Nanobody variants against a Kineococcus Knr4/Smi1-like protein

A phenylalanine on a helix near the target's C-terminus stood out at this site, with several side chains of the starting nanobody gathered around it. The target was a Knr4/Smi1-like domain-containing protein from Kineococcus. However plausible they look, the structures and binding effects described here were all computed, not measured.

Target sequence: MTPNSPVDRHHVVRAARRAPAAAPAARVPAPDPEADRVTRTVERLRAQWTRCGADIAAHLRPGVDEARLDAVERQLGLLMPRGARAWWRAVDGVDPVRTAYRTSAPTVGPGGWVPLTLDEAVRRASGRGPGLAAPPALLPLFARDEELIAVRLGSSRTVVELVVVSEDGEGYQHSWRVGLDELLGTWADAMLAAVHWLPDAHDWVTDPFALQALPRAELLD

Starting nanobody: EVQLVESGGGLVQPGGSLTLSCAASGSISNFYFMAWYRQAPGKKRELVAGIFVDGIPRYMDSVKGRFTISRDNAKNSVYLQMNSLRAEDTAVYYCTAQSGSGGSPSGSIYWGQGTLVTVSS

Co-folded model of the target and the binder:
């Protein structure tokens, strides 16, 4: 039950401490078919992970709200493409899987990518700390060893890039660029055809014959 | 660590036969998937044939009916019987094995050093 204030007890103690000026009217964004496709494809992936019983299905973190995404944009000084916002609205990375023998981050299956939390993504985009830092204007969504899949900030499209530390350790190399919706769809297709969960092993395995027959197989390495 | 050692390559006339062998050594056994790749001079490495731990084989269309893959799980080995060899089968053949254990989610792939097969008159 909230306080007895005339305006509404939903502001509880916070309203009593001088609530901020009335929030701006909720914005009604223009339709964005690319972001809608991201949302639908994330739903497909979640259903597929759940159906096969993959560890990731039970370890996805709830998505973040719009206010958190707005705050990140202010912190970084660049806007996220709406498809990237759709991704983090749906899921906020993963919690670790704990077994008697190890703690590990569950992966998406195809490619062995670990979804990052938004907090970890921002930390890497800001430069310092453990893990591979992202290049300027890139916000990472997924990590694997010394590699990131990151979205380009400030773009109207939601394009992600594979980013690898260069062989001399002095910079980054970019391997491919693709729409986030297309990448996620390629992963969903790969899980139907080639990348399978082994429940007894708690591990993914790949049929490389089926994998190489898929469109855009280069995205699945 | 796992080491894969191929053998059985050589020079053979068109229409001839060879058997390639690959033995895995080290601390891992019963690999989920073992396979042969090949790489001809100046070309990309390509899949040839593979076999799951339960014995289910896979073949590229270019070798179906001519090549037979098999495995011996007790010996941690995989074999490729190559019949009706053609000049286009000339390549270095590489054995691979994929562990379903040990924390690499989409296949820690171990590679042998390769064995040369030359099909020439």
């Amino acid at each position: 039950m909230t306080p007895n204030s005339p305006v509404d007890r939903h502001h509880v103690v916070r309203a009593a401490r001088r609530a901020p000026a009335a929030a701006p009217a909720a914005r009604v964004p223009a339709p964005d078919p690319e972001a809608d496709r991201v949302t639908r494809t994330v739903e497909r992936l979640r259903a597929q992970w759940t159906r096969c019983g993959a560890d990731i299905a039970a370890h996805l973190r709830p998505g973040v709200d719009e206010a958190r995404l707005d705050a990140v944009e202010r912190q970084l000084g660049l806007l996220m493409p709406r498809g990237a916002r759709a991704w983090w609205r749906a899921v906020d990375g993963v919690d670790p899987v704990r077994t008697a023998y190890r703690t590990s981050a569950p992966t998406v299956g195809p490619g062995g990518w670990v979804p990052l939390t938004l907090d970890e993504a921002v930390r890497r985009a800001s430069g310092r700390g453990p893990g591979l830092a992202a290049p300027p204007a890139l916000l990472p969504l997924f990590a694997r060893d010394e590699e990131l899949i990151a979205v380009r900030l400030g773009s109207s499209r939601t394009v992600v890039e594979l980013v690898v530390v260069s062989e001399d350790g002095e910079g980054y190399q970019h391997s491919w660029r693709v729409g986030l919706d297309e990448l996620l769809g390629t992963w969903a297709d790969a899980m139907l055809a080639a990348v399978h969960w082994l429940p007894d092993a708690h591990d993914w395995v790949t049929d490389p014959f089926a994998l190489q027959a898929l469109p855009r197989a280069e995205l699945l390495d | 660590e796992v080491q894969l050692v191929e053998s059985g390559g050589g020079l053979v006339q068109p229409g001839g036969s060879l058997t390639l062998s690959c033995a895995a050594s080290g601390s891992i056994s019963n690999f989920y998937f073992m396979a042969w790749y090949r790489q001809a001079p100046g070309k990309k490495r390509e899949l040839v044939a593979g076999i799951f731990v339960d014995g289910i084989p896979r073949y590229m269309d270019s070798v179906k009916g001519r090549f037979t893959i098999s495995r011996d799980n007790a010996k941690n080995s995989v074999y490729l019987q190559m019949n009706s060899l053609r000049a286009e089968d000339t390549a270095v053949y590489y054995c691979t094995a994929q562990s379903g254990s040990g924390g690499s989610p989409s296949g820690s792939i171990y590679w042998g050093q390769g064995t040369l097969v030359t099909v020439s008159s």

Numbering runs sequentially along each chain, with no antibody scheme. That phenylalanine, target F209, touched binder F33, L47, R58 and M60. Nearby, binder R58 formed a salt bridge with target D207, and binder Q98 hydrogen-bonded to the backbone of target T206. Each variant was compared with the baseline, meaning the best design up to that point.

The binder bearing F52R was predicted to engage the target about as tightly as the starting design. In CDR2, F52 had rested against target D207, whereas the arginine found no lasting partner and the pose shifted. Placing a positive charge near an aspartate did not guarantee a salt bridge, and F52 stayed.

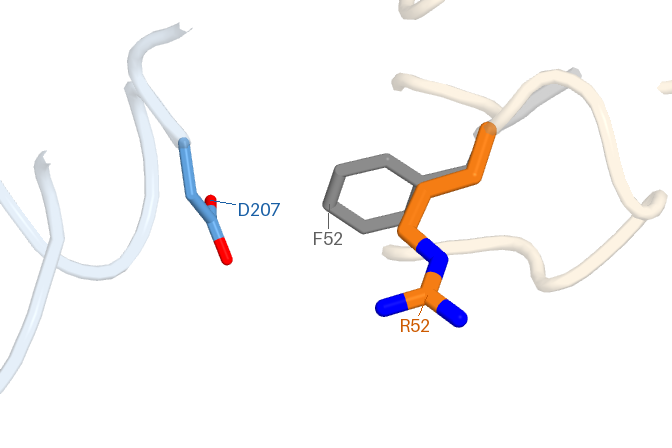
F52R beside target D207, with the old side chain gray, the new one orange and target residues blue. Dashes in these pictures mark polar contacts in a single prediction; some don't hold up in repeat predictions, and the text doesn't count them.

Predicted binding went up with S99G, which became the baseline. The CDR3 serine had made no steady contact, and the glycine only grazed target L198 and A201. However, the pose shifted and the backbone of binder G107 gained a hydrogen bond to target D203, so glycine's flexibility may have let the loop settle better.

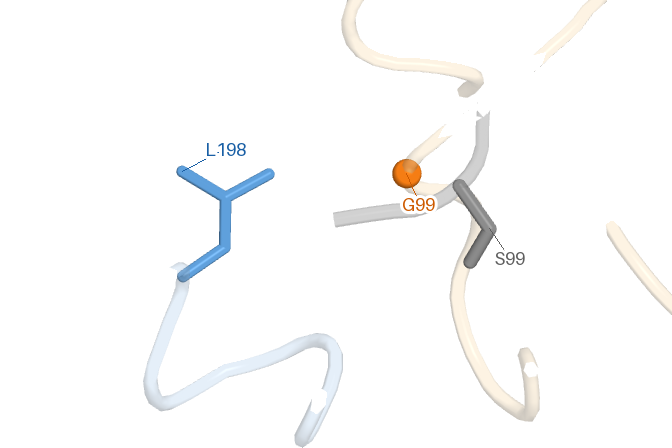
S99G near target L198, with the old binder laid onto the new pose.

With G102T+P105W, the binder was expected to bind about as tightly as the baseline. In CDR3, T102 brushed target A201, while position 105 traded target R102 for D55, V97, A105 and P106, including a hydrogen bond to D55. The added contacts brought no clear benefit, and neither mutation was kept.

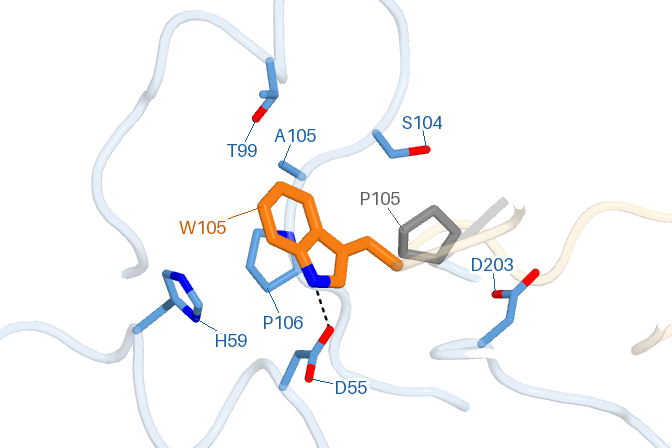
P105W among target residues including D55, A105 and P106.

The Y32R+G100N variant was predicted to associate less readily and was dropped. In CDR1, R32 lay against target L198 and V205 as the tyrosine had, while N100 in CDR3 still skimmed target A201 and now also D203. A charge may have suited that hydrophobic patch poorly, but neither mutation was tested alone.

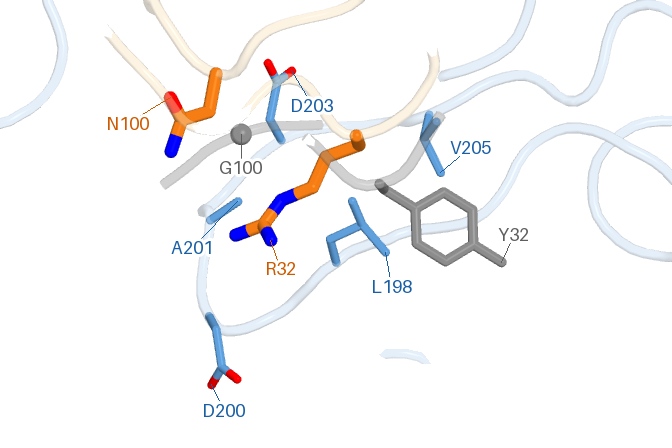
Y32R+G100N with target L198, D200, A201, D203 and V205.

The binder carrying G50I was modelled as engaging the target far less tightly than the baseline. G50 in CDR2 had sat just within reach of target F209, and the variant could not be placed reliably. A branched side chain probably crowded the space around that ring, and the glycine stayed.

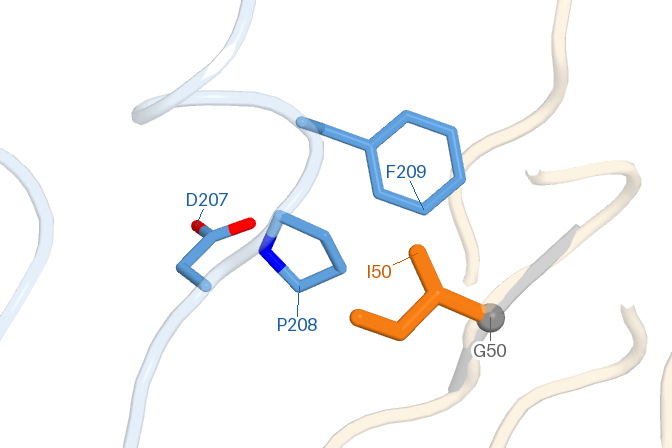
G50I laid onto the earlier pose, beside target D207, P208 and F209.

Computed binding stayed about level with F52H+S106H, leaving the baseline unchanged. H52 lost the phenylalanine's contact with target D207, and position 106 in CDR3 swapped light touches on target T107 and G112 for others on R102 and S104. As with F52R, the packing at binder position 52 appeared dispensable.

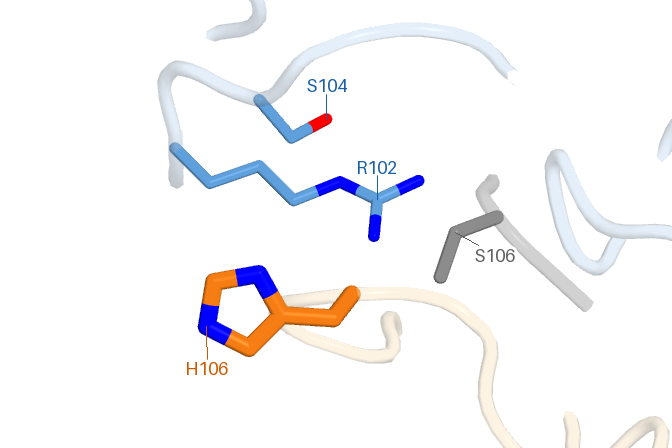
S106H near target R102 and S104, with the old binder laid onto the new pose.

With Q98L, the binder was expected to bind far less tightly, so Q98 remained. This CDR3 glutamine had packed against target V205 and T206 and hydrogen-bonded to the T206 backbone. Leucine, which has no polar group, merely grazed V205. The pose shifted, separating binder P105 from target R102 and breaking the bond from binder G107 to target D203, which suggested that the glutamine anchored the loop.

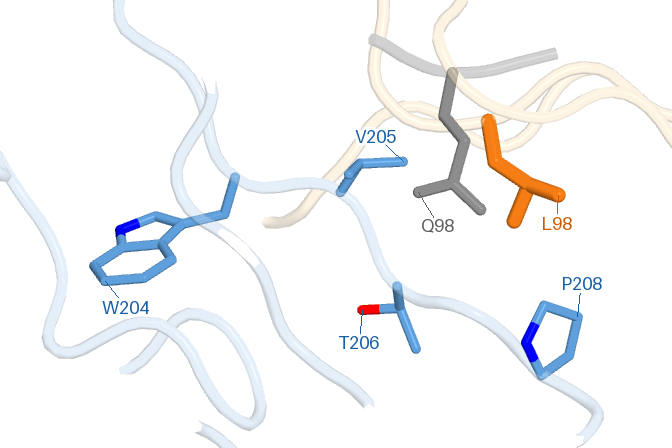
Q98L with target W204, V205, T206 and P208.

The G50N variant was predicted to associate far less readily and was discarded. Where glycine had lightly touched target F209, asparagine gave no trustworthy pose. A polar side chain thus fared like the hydrophobic isoleucine, pointing to lack of room as the likely problem.

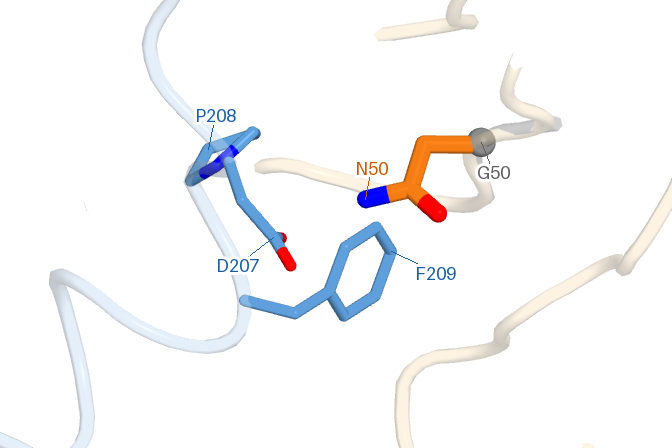
G50N laid onto the earlier pose, beside target D207, P208 and F209.

The binder bearing F33L+S106D was predicted to engage the target more tightly and became the baseline. In CDR1, L33 kept target P208 but released F209, while D106 grazed target R102 and D203 in place of serine's T107, G112 and D203. Binder Y32 gained packing on target D207 and binder F52 on target F209, though binder Q98 lost its packing on target T206. Either repacking around the smaller leucine or the new negative charge could have helped.

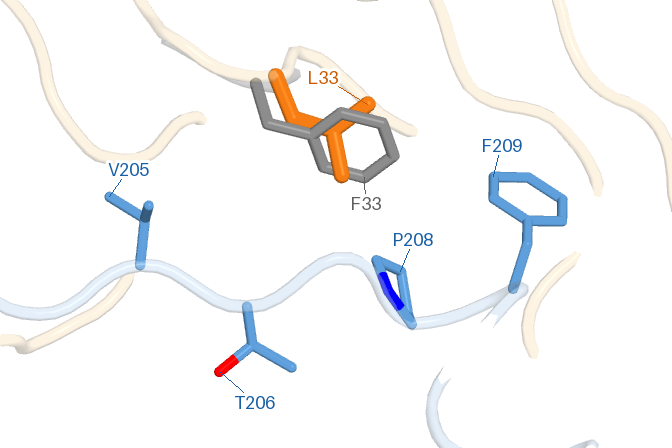
F33L with target V205, T206, P208 and F209.

Modelled binding rose with P105R, which was carried forward. The proline had leaned on target R102, whereas the arginine lay against target T107 and formed a salt bridge with D145. The backbone of binder G103 now hydrogen-bonded to target R102, and binder S104 paired backbone to backbone with target T103 and S104, although binder Y32 lost target L198 and D207. The mutation plausibly both supplied a complementary charge and freed CDR3 to align with the target loop.

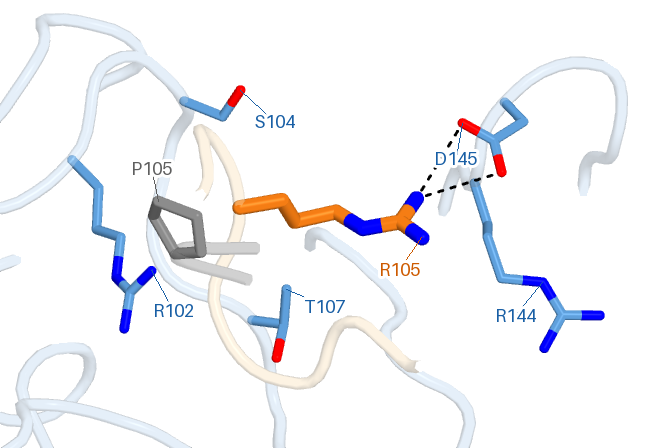
P105R near target R102, T107 and D145, with the old binder laid onto the new pose.

With R58W, the binder was expected to bind far less tightly, and the baseline held. The CDR2 arginine had packed against target F209, and the variant had no dependable pose. A broad, rigid indole may not have fitted where a flexible chain did.

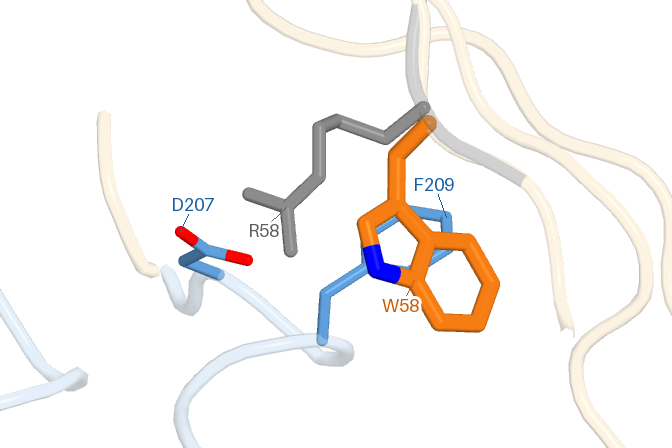
R58W laid onto the earlier pose, beside target D207 and F209.

The R58K+G100P variant was computed to associate less readily and was set aside. K58 kept target F209 and formed a salt bridge with D207, and P100 packed on target A201 where glycine had no steady contact. However, binder G103 and S104 lost backbone hydrogen bonds to target residues 102 to 104, perhaps because proline constrained CDR3.

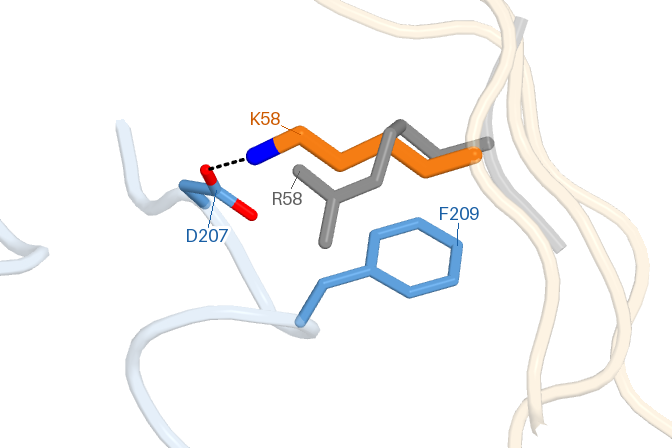
R58K with target D207 and F209.

The binder carrying G50M+D106T was predicted to engage the target less tightly and was not kept. M50 packed against target D207, P208 and F209, but binder F52 lost its hold on D207 and F209, again suggesting crowding. By then binder D106 had been hydrogen-bonding to target T107 and packing on W204, and threonine exchanged these for packing on target R102, W197 and D203. Either mutation could have been responsible.

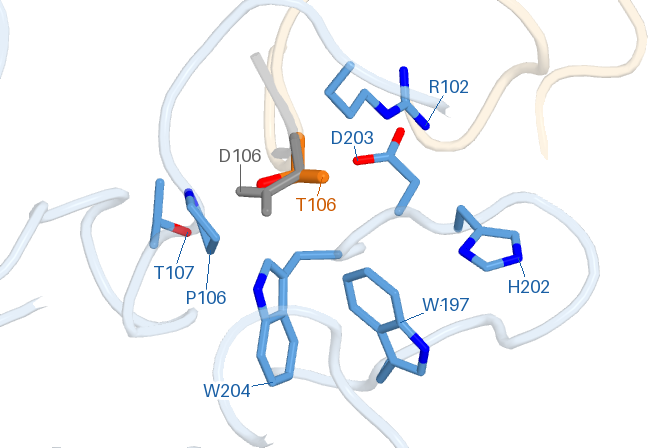
D106T among target residues including R102, T107, W197, D203 and W204.

Predicted binding stayed roughly put with R58K alone, so R58 remained. Lysine preserved the packing on target F209 and added a salt bridge to D207 without a clear gain. This implicated G100P in the earlier pair's decline.

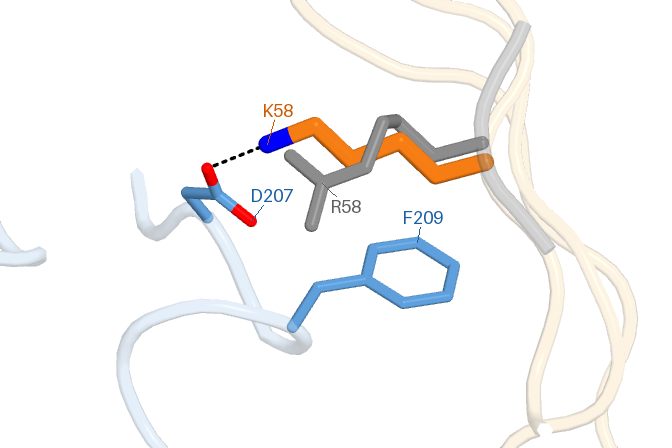
R58K beside target D207 and F209.

With R58I, the binder was expected to bind far less tightly, and the mutation was rejected. No reliable pose showed what replaced arginine's contact with target F209. Taken with tryptophan and lysine, isoleucine suggested that this position needed a long, flexible, positive side chain.

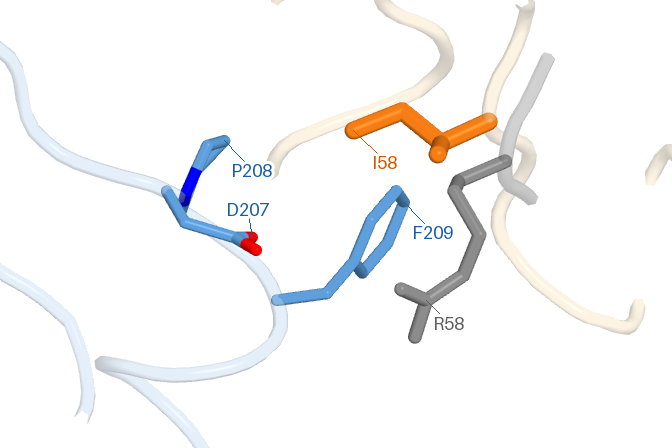
R58I laid onto the earlier pose, beside target D207, P208 and F209.

The G107R variant was modelled as associating less readily and was dropped. Glycine's backbone bond to target D203 disappeared, and the arginine found no stable contact. The pose shifted, costing binder G103 and S104 backbone bonds to the target loop.

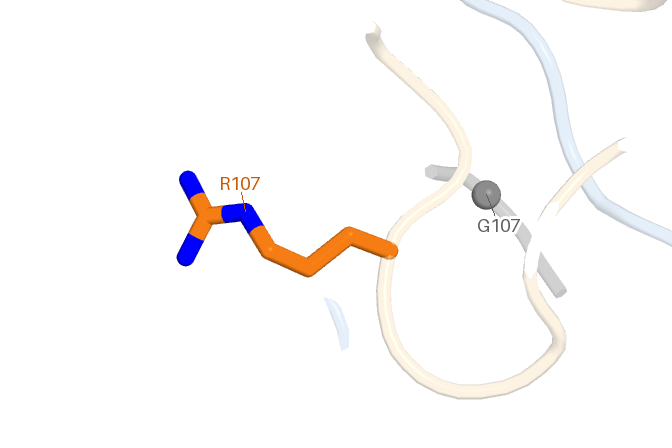
G107R, with the old binder laid onto the new pose.

The binder bearing G107Y was predicted to engage the target less tightly than the baseline, so G107 stayed. Tyrosine kept the backbone bond to target D203, and binder D106 gained a salt bridge with target R102, but binder G103 lost its bond to that arginine. Both replacements at 107 broke that bond, so glycine probably supported the loop's shape.

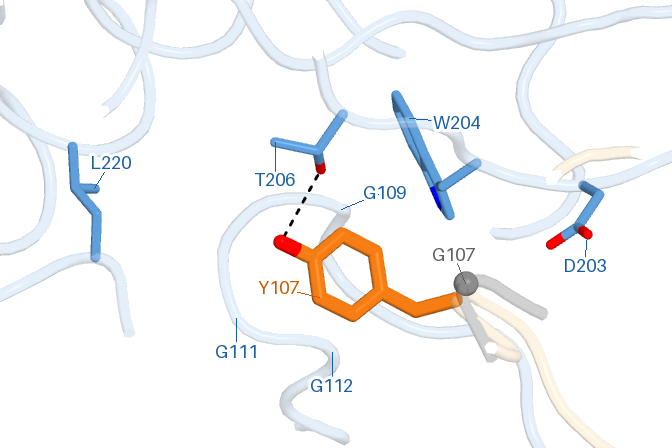
G107Y among target residues including G112, D203 and W204.

The best design overall was S99G+F33L+S106D+P105R, which had a confidently modelled interface and was predicted to bind far better than the start.

Final nanobody: EVQLVESGGGLVQPGGSLTLSCAASGSISNFYLMAWYRQAPGKKRELVAGIFVDGIPRYMDSVKGRFTISRDNAKNSVYLQMNSLRAEDTAVYYCTAQGGSGGSRDGSIYWGQGTLVTVSS

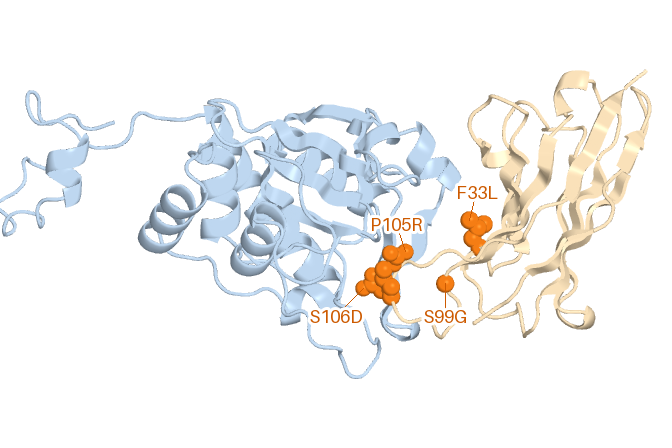
The final complex, with the target pale blue, the binder pale orange and side chains that differ from the start as orange spheres.

For this target, the predictions favored a binder that surrounded target P208 and F209 with hydrophobic side chains, here L33, L47, F52 and M60, although position 52 tolerated change. In the same binder patch they preferred glycine at 50 and arginine or lysine at 58. In CDR3 they favored Q98 bonded to the target T206 backbone, glycines at 99 and 107, R105 paired with target D145, and a backbone free to bond with target residues 102 to 104. Binder D106 fitted against target T107, though its effect was never isolated. The changes they disfavored were added bulk at 50 or 107, hydrophobic replacements at 58 or 98, and probably proline at 100.